# An antibody Fv against a DUF2249 protein

The surface this antibody covers, on a DUF2249 domain-containing protein from Verrucomicrobiota, is part helix and part loop. Two adjacent prolines lead into a helical stretch bearing methionine, valine and leucine, and around these nonpolar side chains lie glutamates, arginines and a histidine.

Target sequence: MIEHGFTIDVRGLEPPQPMVRILEKLASMPKGSVLKAHTDRRPVHLLDILNMRGFTATTEEQPDGSFITTIRC

Starting Fv: VH: QVQLQQSGPELVRPGASVKMSCKASGYTRTSQVIHWVKQRPGQALEWIGMIIPVLDFATLNQKFRGKATLNVDKSSNTAYMQLSSLTSEDSAVYYCARDSDKPHYWGQGTTLTVSS VL: DIQMTQSPASLSASVGETVTITCRASENVRNWLTWYQQKQGKSPQLLVYNANKLAEGVPSRFSGSGSGTQFSLKINSLQPEDFGGYFCQHYYDLPYTFGGGTKLEVK

All structures and changes in binding here come from computation, not measurement. Numbering runs sequentially along each chain. Antibody residues are always marked heavy or light, and unmarked residues belong to the target.

## 1. Heavy 57, 59 and 101

Consider heavy phenylalanine 57 to tyrosine, threonine 59 to aspartate and aspartate 101 to tyrosine, which together tend to worsen predicted binding. In CDR-H2, heavy Tyr57 keeps Ile49 and Arg53 but loses Leu23, while heavy Asp59 gains a hydrogen bond to His45. In CDR-H3, heavy Tyr101 removes a like charge beside Glu14. Much of this looks favorable, so the contacts do not readily explain the loss.

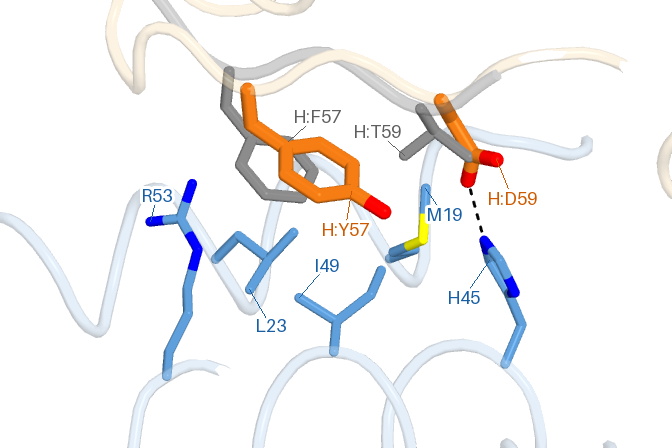
Heavy phenylalanine 57 to tyrosine and threonine 59 to aspartate, with old side chains gray, new ones orange, and target residues including Leu23, His45 and Ile49 blue. Only one of the repeated predictions is pictured each time, with dashes for its possible hydrogen bonds; some don't hold up in repeat predictions, and the text doesn't count them.

## 2. Light 30 and 32

For light arginine 30 to glutamine with tryptophan 32 to methionine, the predicted direction of binding is steeply downward. In CDR-L1, light Arg30 lies against Arg41 despite their like charges, and light Trp32 covers Glu14 and Pro15. The mutant cannot be placed reliably on the target. Aromatic rings suit proline, so I suspect the missing tryptophan, though neither change is tested alone.

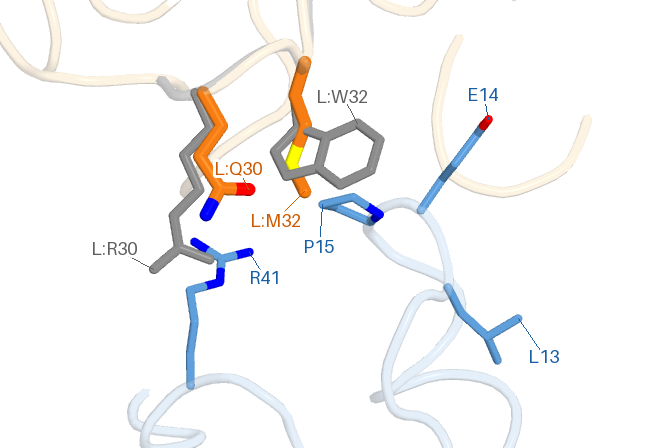
Light arginine 30 to glutamine and tryptophan 32 to methionine, laid onto the earlier pose beside Glu14, Pro15 and Arg41.

## 3. Heavy 31 and 33

When heavy serine 31 to phenylalanine and valine 33 to phenylalanine are modeled in CDR-H1, the complex is greatly destabilized. Heavy Ser31 hydrogen-bonds to Gln17 and Glu24, whereas its replacement finds no lasting partner. Heavy Phe33 reaches Pro15, Pro16 and Met19, but the antibody sits differently, suggesting that the original arrangement cannot accommodate both rings.

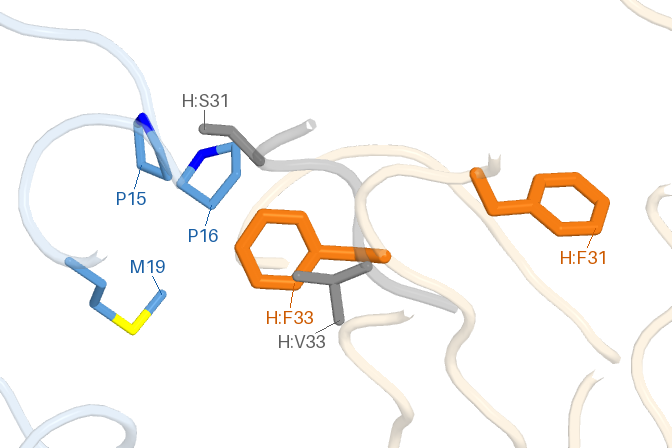
Heavy serine 31 and valine 33 to phenylalanine near Pro15, Pro16 and Met19, with the old binder laid onto the new pose.

## 4. Heavy 31 and light 94

The mutant with heavy serine 31 to alanine and light leucine 94 to isoleucine is expected to bind less avidly than the running best, still the starting Fv. Heavy Ala31 touches Glu24 but gives up the hydrogen bonds to it and Gln17. In CDR-L3, light Ile94 meets His45 as leucine does, so the lost bonds are the likelier cause.

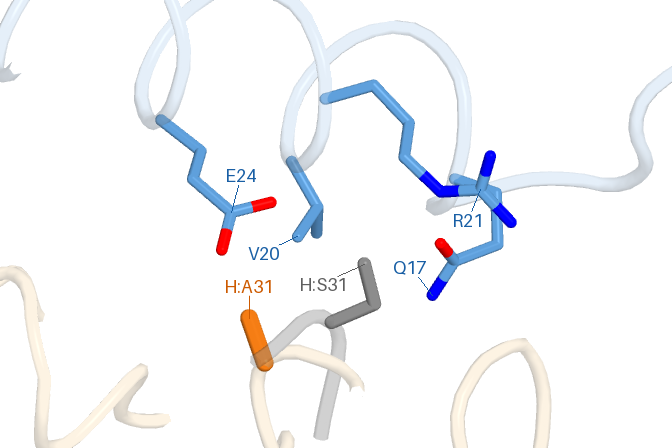
Heavy serine 31 to alanine, with Gln17, Val20, Arg21 and Glu24.

## 5. Heavy 57 and light 94

Next to the running best, the mutant with heavy phenylalanine 57 to valine and light leucine 94 to phenylalanine is predicted to bind better. Heavy Val57 keeps Ile49 while letting go of Leu23 and Arg53. Light Phe94 holds His45 and also reaches Met19, whose sulfur-containing side chain suits an aromatic ring. Either change could be responsible, and both are carried forward.

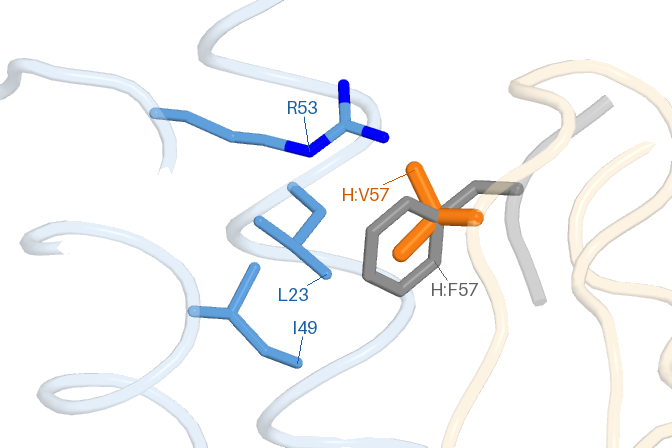
Heavy phenylalanine 57 to valine, with Leu23, Ile49 and Arg53.

## 6. Heavy 54 and 55, light 96

Take heavy valine 54 to threonine, heavy leucine 55 to valine and light tyrosine 96 to phenylalanine, which together tend to improve predicted binding. In CDR-H2, heavy Thr54 puts a hydroxyl on a valine-sized side chain, turning a glancing contact with Glu24 into a hydrogen bond. Heavy Val55 retains Leu23 and Glu24 and adds a backbone hydrogen bond to Arg53. In CDR-L3, light Phe96 settles against Pro16, which the tyrosine only grazes.

Heavy Val57 now reaches Leu23 and heavy Thr59 bonds to His45, so CDR-H2 may be better seated as a whole. All three changes join the running best.

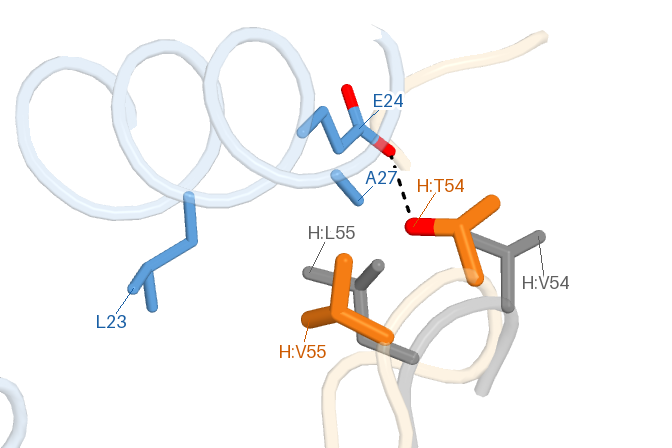
Heavy valine 54 to threonine and leucine 55 to valine, with Leu23, Glu24 and Ala27.

## 7. Heavy 31 and 55

With heavy serine 31 to glutamine and valine 55 to arginine, computed binding moves downward. In the running best, heavy Ser31 hydrogen-bonds to Arg21 and Glu24. Glutamine loses both bonds, though its backbone bond to Gln17 survives. Heavy Arg55 keeps valine's contacts and adds Ala27, but heavy Thr54 no longer packs against Glu24. A looser hold on that glutamate is a plausible cause.

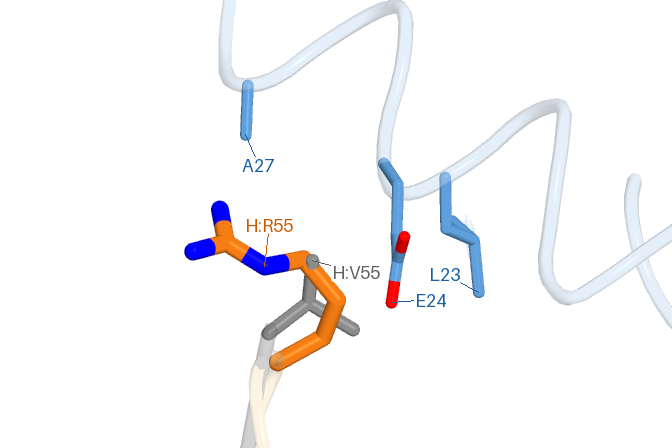
Heavy valine 55 to arginine, with Leu23, Glu24 and Ala27.

## 8. Heavy 100 and 102

Modeling heavy serine 100 to threonine and lysine 102 to arginine leaves the complex about as stable as before. Either residue at heavy 100 merely brushes Gln17. Heavy Arg102 forms a salt bridge with Glu14, which the lysine no longer holds in the running best. This CDR-H3 pairing brings no evident gain, and neither change is kept.

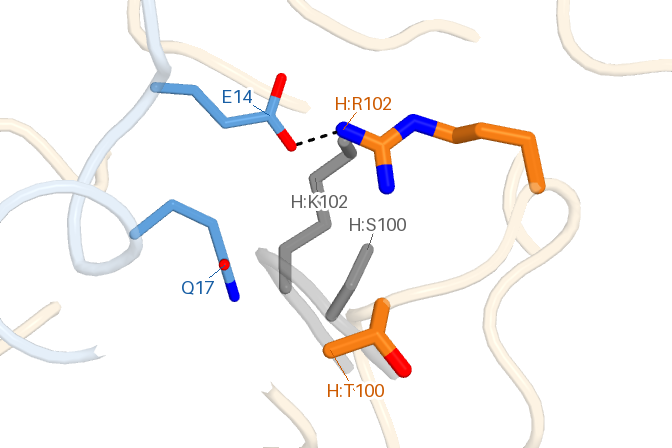
Heavy serine 100 to threonine and lysine 102 to arginine, with Glu14 and Gln17.

## 9. Heavy 50 and light 96

The mutant with heavy methionine 50 to alanine and light phenylalanine 96 to valine is expected to bind less tightly than the running best. The larger side chains, from CDR-H2 and CDR-L3, both press on Pro16, and neither replacement maintains a target contact. Heavy Thr59 also loses His45. Uncovering the nonpolar proline ring probably contributes to the loss.

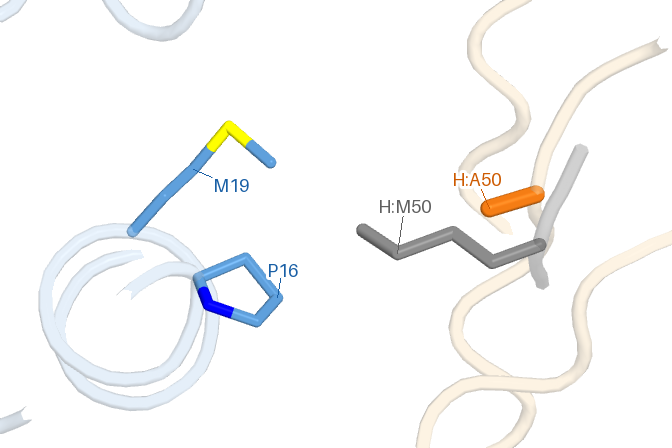
Heavy methionine 50 to alanine, with Pro16 and Met19.

## 10. Heavy 33 and 101

Compared with the running best, heavy valine 33 to tyrosine with aspartate 101 to glutamate gives weaker predicted binding. Heavy Tyr33 packs against Pro16 and Val20, which valine hardly reaches, and heavy Glu101 loses already marginal contacts. Meanwhile heavy Ser31 loses its hydrogen bonds to Gln17, Arg21 and Glu24. As in mutant 3, a ring at heavy 33 may gain packing at the expense of CDR-H1's placement.

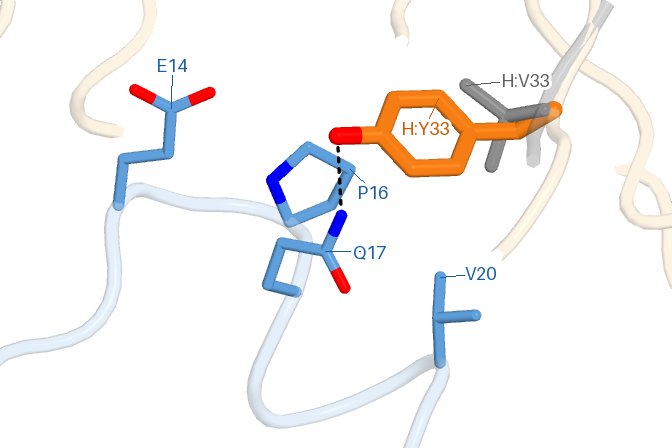
Heavy valine 33 to tyrosine, with Pro16, Gln17 and Val20.

## 11. Heavy 56 and light 91

Consider heavy aspartate 56 to tyrosine and light tyrosine 91 to glycine, which tend to leave predicted binding alone. Heavy 56 keeps its backbone hydrogen bond to Arg53 with either side chain. In CDR-L3, light Gly91 largely releases Glu14 and Pro15, but light Phe96 picks up Pro15, perhaps compensating. The running best stands.

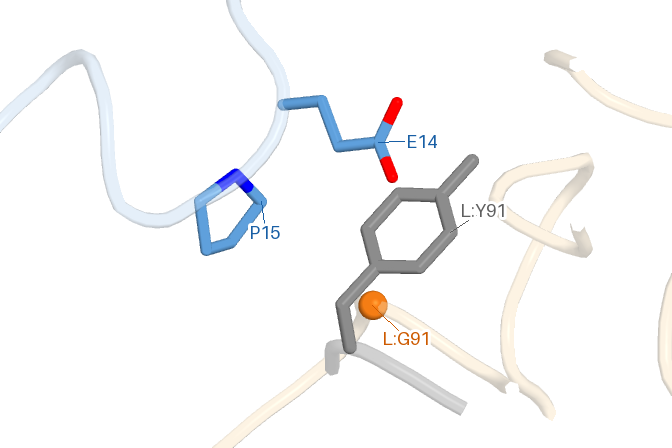
Light tyrosine 91 to glycine, with Glu14 and Pro15.

## 12. Heavy 100 and 101, light 92

For heavy serine 100 to glycine, heavy aspartate 101 to lysine and light tyrosine 92 to histidine, computed binding shows no clear shift. The CDR-H3 changes sacrifice only faint contacts. In CDR-L3, light His92 keeps the backbone bond to Arg41 and trades packing for another hydrogen bond. Arg41 also gains a salt bridge to light Asp93 but loses its packing with light Arg30. The exchange appears even, and nothing is carried forward.

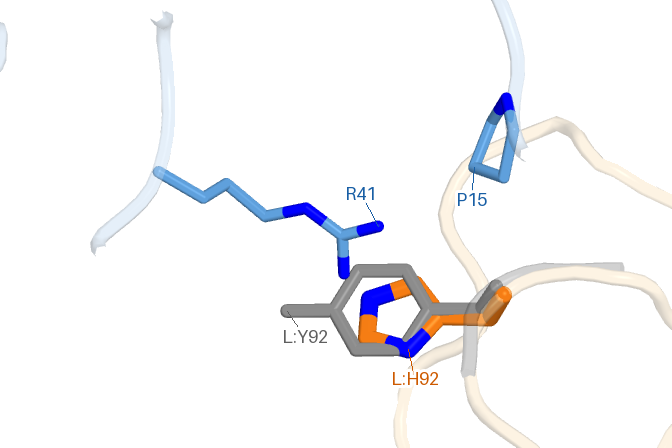
Light tyrosine 92 to histidine, with Pro15 and Arg41.

## 13. Heavy 59 and light 91

When heavy threonine 59 to valine and light tyrosine 91 to tryptophan are modeled, the stability of the complex is essentially unaffected. Lacking a hydroxyl, heavy Val59 loses the hydrogen bond to His45, but light Asp93 supplies one. Light Trp91 keeps Glu14 and shifts from Pro15 to Pro16, while light Phe96 takes up Pro15. Other residues again seem to compensate, and the running best is retained.

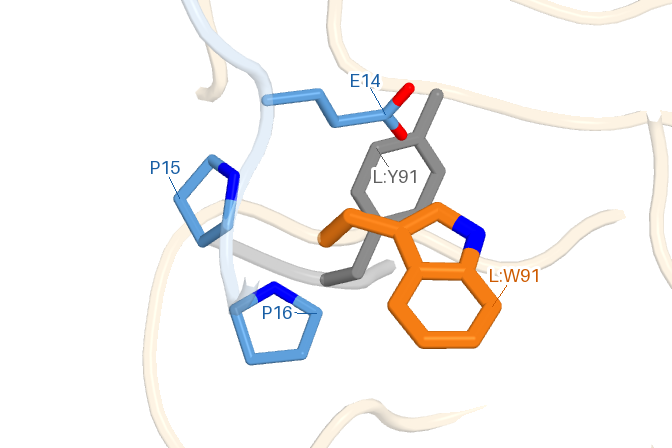
Light tyrosine 91 to tryptophan, with Glu14, Pro15 and Pro16.

## 14. Heavy 31, light 50 and 94

The mutant with heavy serine 31 to tyrosine, light asparagine 50 to histidine and light phenylalanine 94 to threonine is expected to bind much as the running best does. Heavy Tyr31 makes backbone hydrogen bonds to Gln17 and Glu24 and lies across Val20, Arg21 and Glu24. In CDR-L2, light His50 keeps the bond to Glu14 and adds packing. These gains may offset light Thr94 losing Met19 and His45, and light Phe96 losing Pro16. The changes are not adopted.

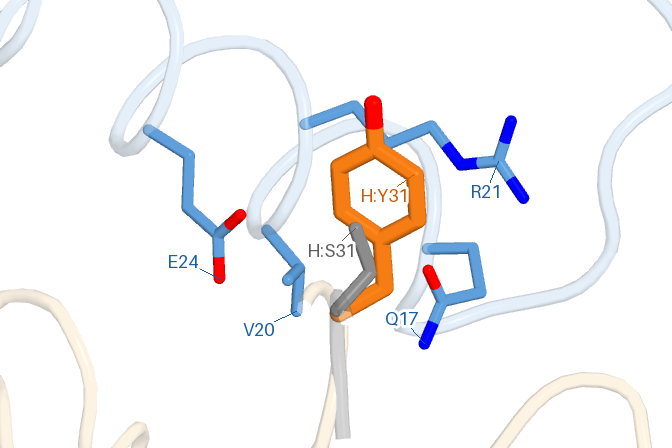
Heavy serine 31 to tyrosine, with Gln17, Val20, Arg21 and Glu24.

## 15. Heavy 56 and 102

Next to the running best, the mutant with heavy aspartate 56 to asparagine and lysine 102 to arginine is predicted to bind about equally well. Heavy Asn56 loses the backbone bond to Arg53 at no apparent cost. Heavy Arg102 finds no consistent partner here, suggesting that its salt bridge in mutant 8 is fragile. Neither change is kept.

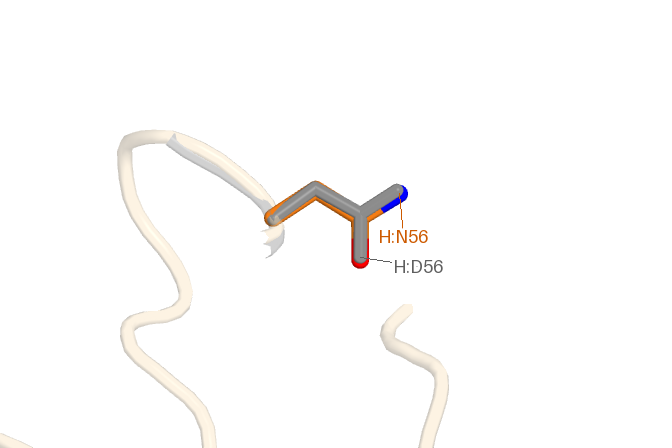
Heavy aspartate 56 to asparagine, with no target residue close enough to draw.

## What this target wants

The best design overall is mutant 6, predicted to bind far better than the start, with a confidently modeled interface. Its new residues are heavy Thr54, Val55 and Val57, and light Phe94 and Phe96.

Final Fv: VH: QVQLQQSGPELVRPGASVKMSCKASGYTRTSQVIHWVKQRPGQALEWIGMIIPTVDVATLNQKFRGKATLNVDKSSNTAYMQLSSLTSEDSAVYYCARDSDKPHYWGQGTTLTVSS VL: DIQMTQSPASLSASVGETVTITCRASENVRNWLTWYQQKQGKSPQLLVYNANKLAEGVPSRFSGSGSGTQFSLKINSLQPEDFGGYFCQHYYDFPFTFGGGTKLEVK

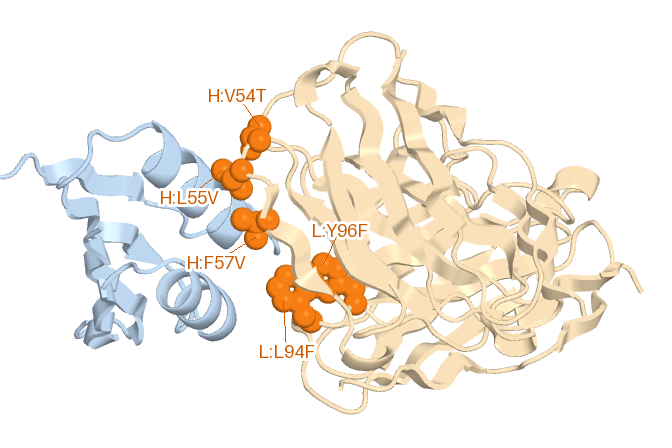
The final complex, with the target pale blue, the binder pale orange and side chains that differ from the start as orange spheres.

The predictions favor large nonpolar or aromatic side chains over the prolines: light Trp32 on Pro15, and heavy Met50 and light Phe96 on Pro16. Along the helices they favor branched aliphatic residues, with heavy Ile52, Val55 and Val57 covering Val20, Leu23 and Ile49, and a ring at light 94 against Met19 and His45. Because the changes come in groups, individual contributions remain inferences.

They also favor hydrogen bonds to Glu24, here from the small hydroxyl residues heavy Ser31 and Thr54. Tyrosine at heavy 31 is tolerated in a mutant that retains a backbone bond to that glutamate. Heavy 56, 59 and 100 to 102, and light 91 and 92, appear more permissive, and extra salt bridges to Glu14 or Arg41 bring no evident benefit.

The predictions argue against aromatic rings at heavy 33, changes that break the hydrogen bonding between heavy 31 and Glu24, replacing light Arg30 and Trp32 together, and shortening both heavy Met50 and light Phe96.